Side-chain requirements for a minibinder against ribosomal protein uS5

The site considered here on bacterial small ribosomal subunit protein uS5 posed a problem of mixed chemistry. Its strands, loops and neighbouring helix placed hydrophobic side chains among charges of both signs, so a binder had to cover nonpolar surface without stranding polar groups away from water.

Target sequence: MENSKRKFKKFKKSKREKPEFEQKLLDLARVTRVVKGGRRFSFRATMVIGDKKGRVGVGVGKGTDVSNAIGKAVNDAKKEMIDIEIKDGTIPYDVRIKRGSAKVMLKPAKKGRGIVAGGAVRAVVDLAGINDIVSKSLGTANKLNVARATVEALKEFRK

Starting minibinder, 65 residues: PPLSEEERALHRRFMEMFYELMRENGGKPTQKGFRKVMKKARKVMGDNGRAMIELANSLLELLSD

Here is the predicted structure of the unmutated complex.
Amino acid sequence: MENSKRKFKKFKKSKREKPEFEQKLLDLARVTRVVKGGRRFSFRATMVIGDKKGRVGVGVGKGTDVSNAIGKAVNDAKKEMIDIEIKDGTIPYDVRIKRGSAKVMLKPAKKGRGIVAGGAVRAVVDLAGINDIVSKSLGTANKLNVARATVEALKEFRK
Amino acid sequence: PPLSEEERALHRRFMEMFYELMRENGGKPTQKGFRKVMKKARKVMGDNGRAMIELANSLLELLSD
Repeated sequence: MENSKRKFKKFKKSKREKPEFEQKLLDLARVTRVVKGGRRFSFRATMVIGDKKGRVGVGVGKGTDVSNAIGKAVNDAKKEMIDIEIKDGTIPYDVRIKRGSAKVMLKPAKKGRGIVAGGAVRAVVDLAGINDIVSKSLGTANKLNVARATVEALKEFRK
Repeated sequence: PPLSEEERALHRRFMEMFYELMRENGGKPTQKGFRKVMKKARKVMGDNGRAMIELANSLLELLSD
């Protein structure tokens, strides 16, 4: 009986199905270490993932190559995903958050306004499934900090 | 800001490399192909993070289809 369960799980591969989450790479950095024998490189990737139905997450990963770092960042993003309620393609009210040096303000917008946001904020709200929103990002341009601040702001609207 | 002409040319070259790998795989993108293209792109683009990010996102979009 146990072998049948394992075979059922293996048989249910999803090669034809769309991935559960869309993915956006926000930032990619090469990290250099000085070790015995010279310099070693790794890559740090910052990823946003979301289903465009209220679920969104941000993650960071380090890997020996770019693809590896991206995979780790996606797994990291899954750990603290939020699920928010979106009404009429937007958020219900203004929210402002300060997280470290990142200051993010999000304001609801009428249908058709679109996403008026900088890169990191835009990626988060877009993958969360928000169609209409206005934002201001003040302070740091650090994409990870801005993305994390945006997720924290959206936590006000968790289901 | 938009990519430079040199950066766009590199982007096109690596997109074509990925399309060729797709043709060799029945028209379907693979994670193996993604890794191969990104490894080669890093060698050519070096520290050009913006161009690398745009290439990665173009390939990720194909993988999600």

Structures and outcomes alike came from computational prediction, with nothing measured in a laboratory. At the start, binder helix 2 lay against target Phe43, Asp65, Val66, Ser67 and Ile70, while helix 3 met the strand running from Lys24 to Leu28. Each design was made from, and compared with, the best so far, called the baseline.

1. K28M replaced a binder loop lysine that grazed target Arg16. The design scored far below the baseline. It could not be placed reliably on the target, a result that so marginal a contact did not explain.

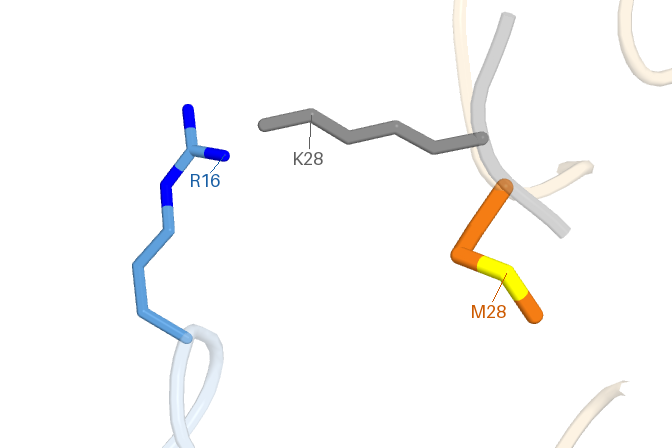
K28M is shown near target Arg16 on the earlier pose, with the old side chain gray, the new one orange and target residues blue. In every panel, a dashed line is a polar contact in that particular model; a bond that most other predictions lack is treated as absent in the text.

2. R35N altered a helix 2 arginine that formed a salt bridge with target Asp65 and rested against Ser67. This design scored below the baseline. Asn35 hydrogen-bonded to Ser67, but both it and binder Lys39 lacked contact with Asp65, suggesting that a short, neutral amide was an incomplete substitute.

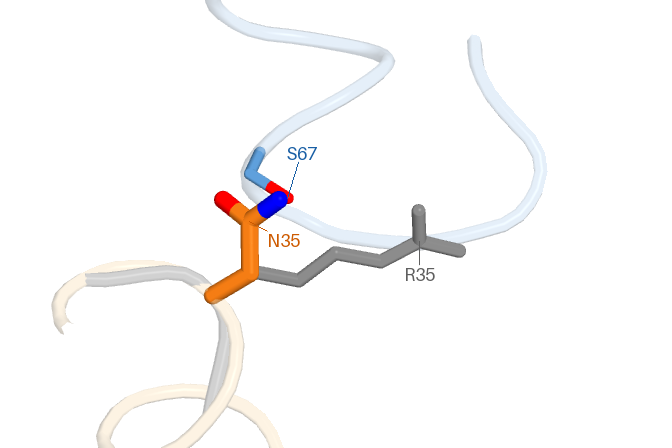
R35N is shown with target Ser67, the old binder overlaid on the new pose.

3. G49S added a side chain in helix 3 where glycine had made no stable target contact. The result scored far above the baseline and replaced it. Ser49 only brushed target Leu28, so the gain may have come from steadying the helix by removing a flexible glycine.

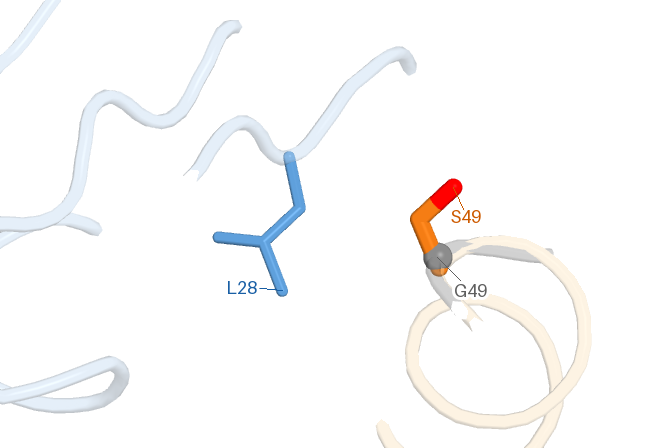
G49S is shown beside target Leu28.

4. D47G and L63M together changed a loop aspartate paired with target Arg30 and a helix 3 leucine with a backbone hydrogen bond to Arg16. The design scored about level with the baseline, and neither edit was kept. Gly47 made no lasting contact, Met63 grazed target Pro19, and binder Gln31 gained a hydrogen bond to target Ser67. The salt bridge was perhaps dispensable, or its loss was offset.

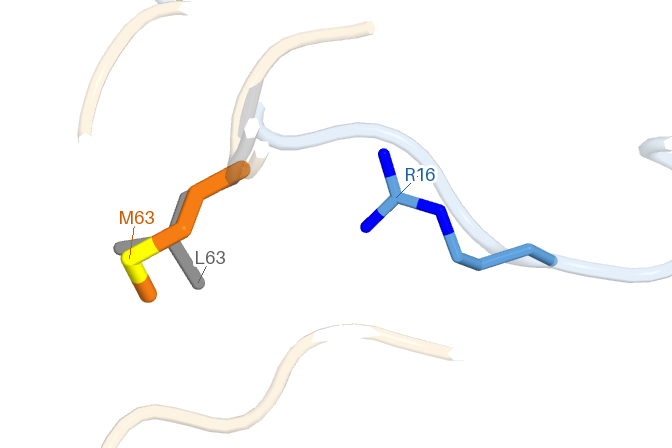
L63M is shown with target Arg16, the old binder overlaid on the new pose.

5. N57L replaced a helix 3 asparagine that lay against target Lys24 and Leu25 and hydrogen-bonded to the Leu25 backbone. It scored far below the baseline, and no dependable binding arrangement emerged. Leucine has a similar size but no polar group, which pointed to the hydrogen bond as the missing element.

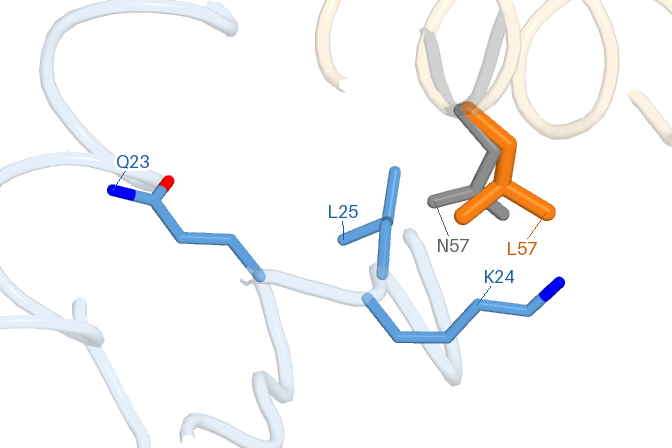
N57L is shown on the earlier pose with target Gln23, Lys24 and Leu25.

6. R35M put methionine in place of the arginine, which in this baseline rested on target Ser67. The design came out far below the baseline. Met35 still touched Ser67, but the binder shifted, its Asp47 pressing against target Arg30 and its Lys39 losing the salt bridge to Asp65. A nonpolar chain probably suited this polar patch poorly.

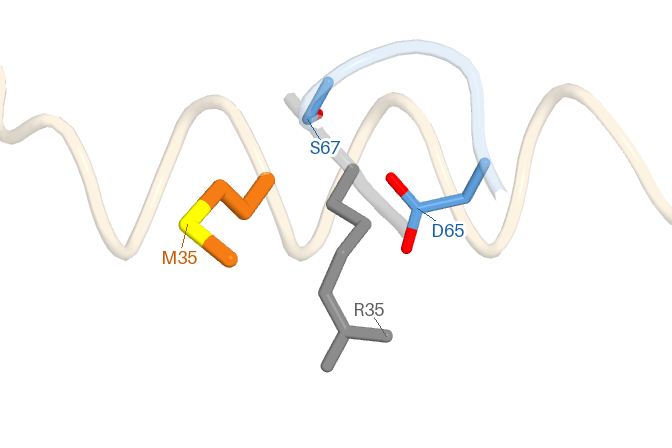
R35M is shown with target Asp65 and Ser67.

7. R35L exchanged the same arginine, next to target Ser67, for leucine. This scored far below the baseline. The binder's placement became uncertain, consistent with a cost for putting hydrocarbon beside groups that prefer water or polar partners.

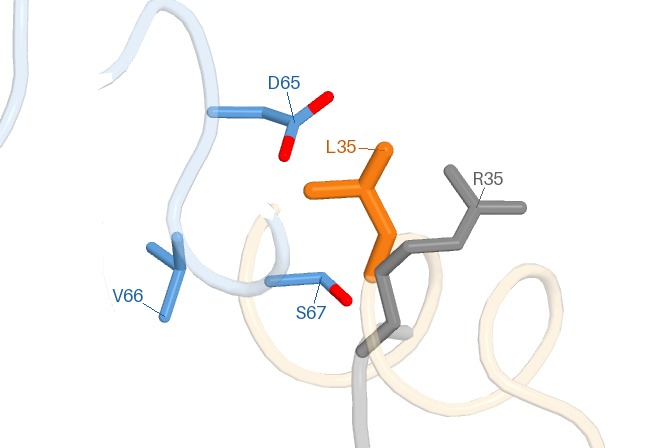
R35L is shown with target Asp65, Val66 and Ser67.

8. R42V changed a helix 2 arginine that lay on target Phe43, close to Arg30. The design scored above the baseline, and the edit was carried forward. Val42 retained the Phe43 contact, and the benefit probably came from relieving repulsion between the two arginines while offering the ring a nonpolar neighbour.

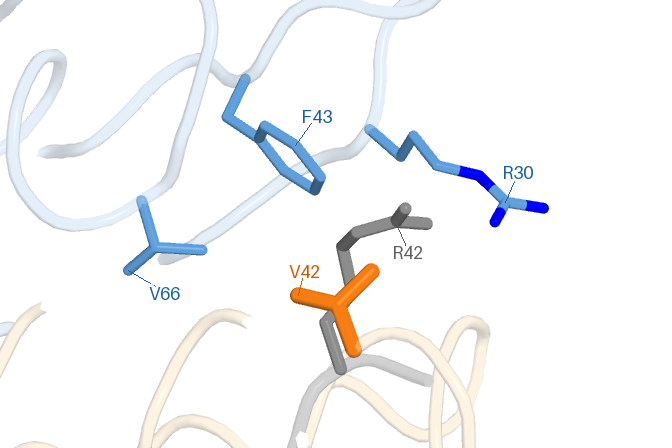
R42V is shown with target Arg30, Phe43 and Val66.

9. N57Y introduced tyrosine where asparagine had touched target Lys24 and bonded to the Leu25 backbone. The score fell far below the baseline. No convincing complex was predicted, plausibly because the ring was too bulky and its hydroxyl too distant to reproduce that bond.

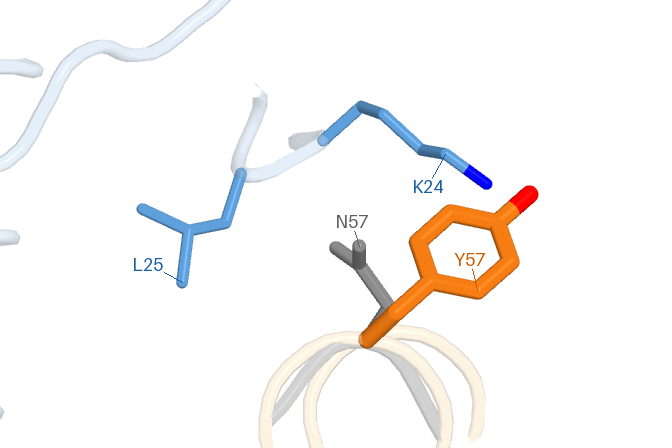
N57Y is shown on the earlier pose with target Lys24 and Leu25.

10. R35E reversed the charge of an arginine that, in the current baseline, touched target Ser67 and formed a salt bridge with Asp65. The design scored roughly even with the baseline and was not retained. Glu35 kept only the Ser67 contact and binder Lys39 left Asp65, while binder Ser49 gained a hydrogen bond to the target Leu28 backbone. That bond may have compensated, or a well-hydrated side chain may have mattered more than the sign of its charge.

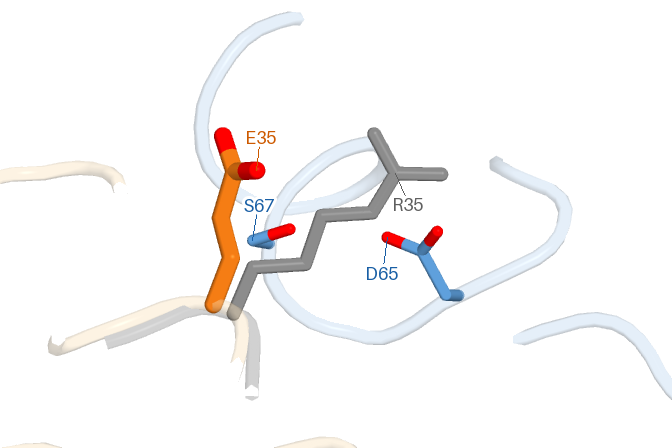
R35E is shown with target Asp65 and Ser67.

11. N57M substituted methionine for the asparagine lying against target Lys24 and Leu25. It scored far below the baseline, leaving the binding geometry unresolved. Flexibility apparently could not make up for losing the amide's bond to the strand.

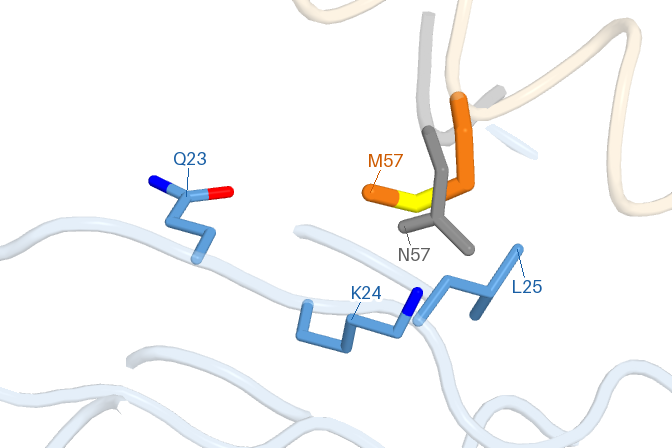
N57M is shown with target Gln23, Lys24 and Leu25.

12. R35I placed isoleucine where arginine had engaged target Asp65 and Ser67. The outcome lay far below the baseline. Ile35 touched only Ser67, and binder Lys39 lost contact with Asp65. Glutamate had incurred the same losses without penalty, so isoleucine's nonpolar character was the likelier cause.

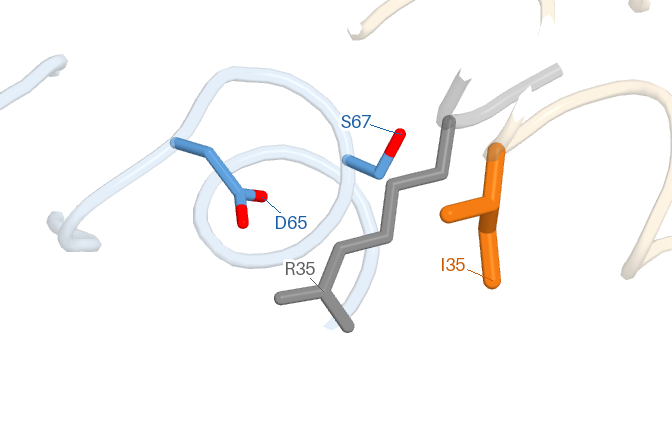
R35I is shown with target Asp65 and Ser67.

13. N57Q lengthened by one methylene the side chain that bonded to the target Leu25 backbone. This design scored far below the baseline. Yet Gln57 touched target Lys24 and bonded to the backbones of Gln23 and Leu25, while binder Gln31 and Leu60 gained contacts with target Ser67 and Ile70, respectively. These contacts did not explain the drop, although the longer reach may have disturbed the fit.

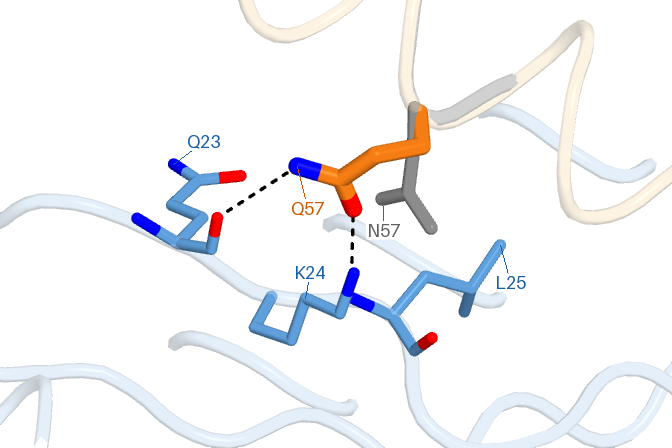
N57Q is shown with target Gln23, Lys24 and Leu25, the old binder overlaid on the new pose.

14. V42W and N57F brought aromatic rings to the positions facing target Phe43 and the Lys24–Leu25 segment, respectively. Together they scored far below the baseline, with no trustworthy placement of the binder. The other position 57 variants suggested that losing asparagine could have sufficed, so tryptophan's own effect remained unknown.

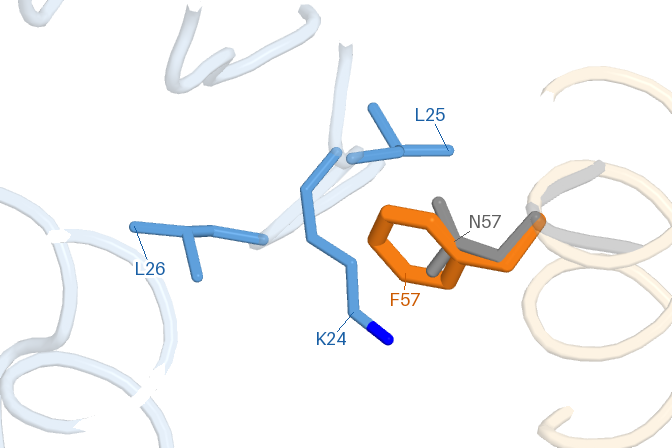
N57F is shown on the earlier pose with target Lys24, Leu25 and Leu26.

15. M38G removed a helix 2 side chain that sat against target Val66. The design scored below the baseline. Gly38 made no persistent contact, and probably cost both hydrophobic burial and helix stability.

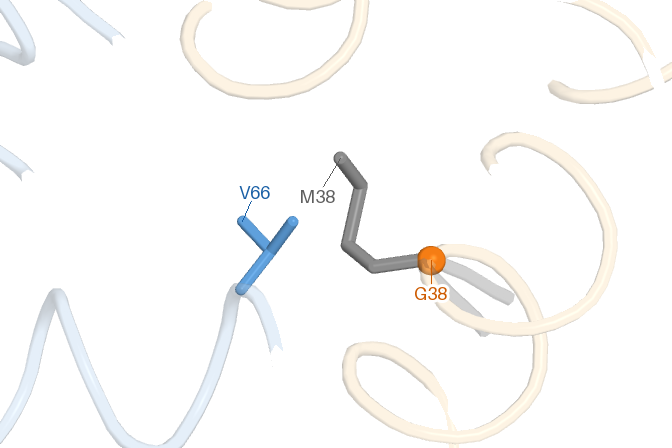
M38G is shown with target Val66.

16. S64Y and D65Q altered the binder's C-terminus, where the serine had skimmed target Pro19 and the aspartate had no regular partner. The pair scored above the baseline and was carried forward. Tyr64 lay against target Lys18, Pro19, Phe21 and Glu22, whereas Gln65 only grazed Lys18. Broader aromatic packing and removal of a negative charge were both plausible contributors, and neither edit was tested alone.

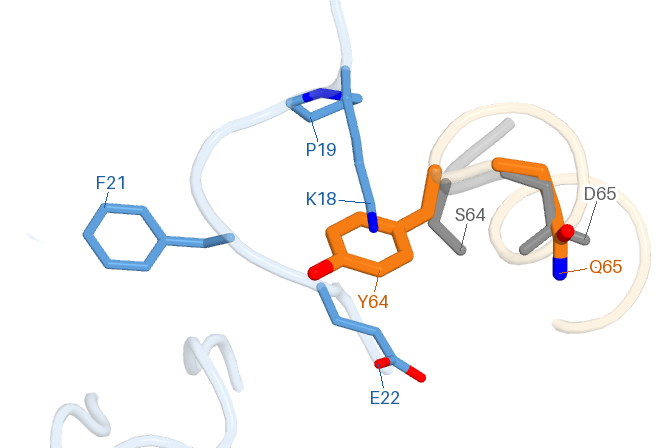
S64Y and D65Q are shown with target Lys18, Pro19, Phe21 and Glu22.

17. K28I replaced the loop lysine, which in this baseline had no consistent target contact. The design scored about the same as the baseline, and the edit was not kept. Ile28 settled against target Arg16, a peripheral contact that seemingly added little. The contacts did not explain why isoleucine was tolerated here when methionine in the starting design was not.

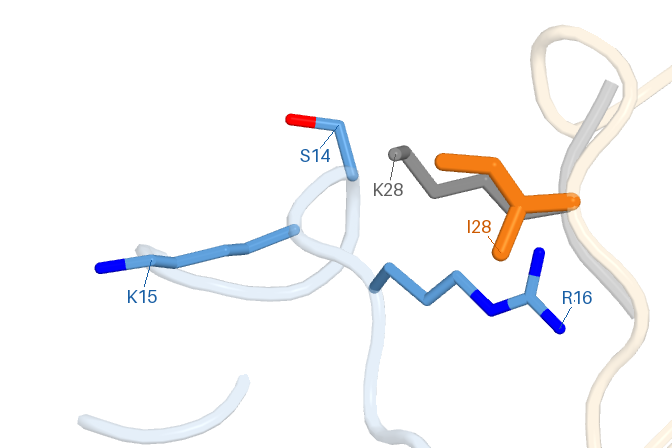
K28I is shown with target Ser14, Lys15 and Arg16.

The best overall was design 16, which carried G49S, R42V, S64Y and D65Q. It scored far above the start, and its interface was predicted with confidence.

Final sequence: PPLSEEERALHRRFMEMFYELMRENGGKPTQKGFRKVMKKAVKVMGDNSRAMIELANSLLELLYQ

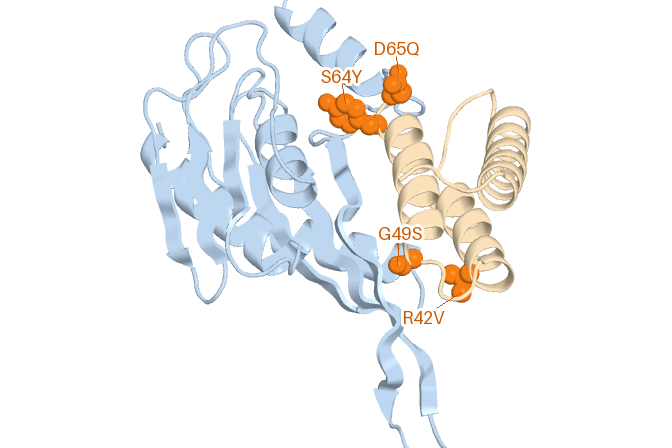
The final complex is shown with the target pale blue, the binder pale orange and side chains that differ from the start as orange spheres.

Taken together, the predictions favored hydrophobic packing combined with a closely fitted polar contact. Binder Met52 and Ile53 covered the target strand around Leu28, and Phe34 met Ser67 and Ile70, although these binder positions were never varied. Met38 on target Val66 was preferred to glycine, and Val42 on target Phe43 to a positive charge near Arg30. Serine was strongly favored over glycine at binder position 49, and Tyr64, spread over the target loop around Pro19, was favored in combination with Gln65.

The strictest predicted requirement was binder Asn57, bonded to the target Leu25 backbone, which even glutamine could not replace. Binder position 35, beside target Asp65 and Ser67, did best with a charged side chain, either arginine or glutamate, and less well with asparagine. Above all, the predictions argued against nonpolar residues at position 35 and against nonpolar, aromatic or longer side chains at position 57.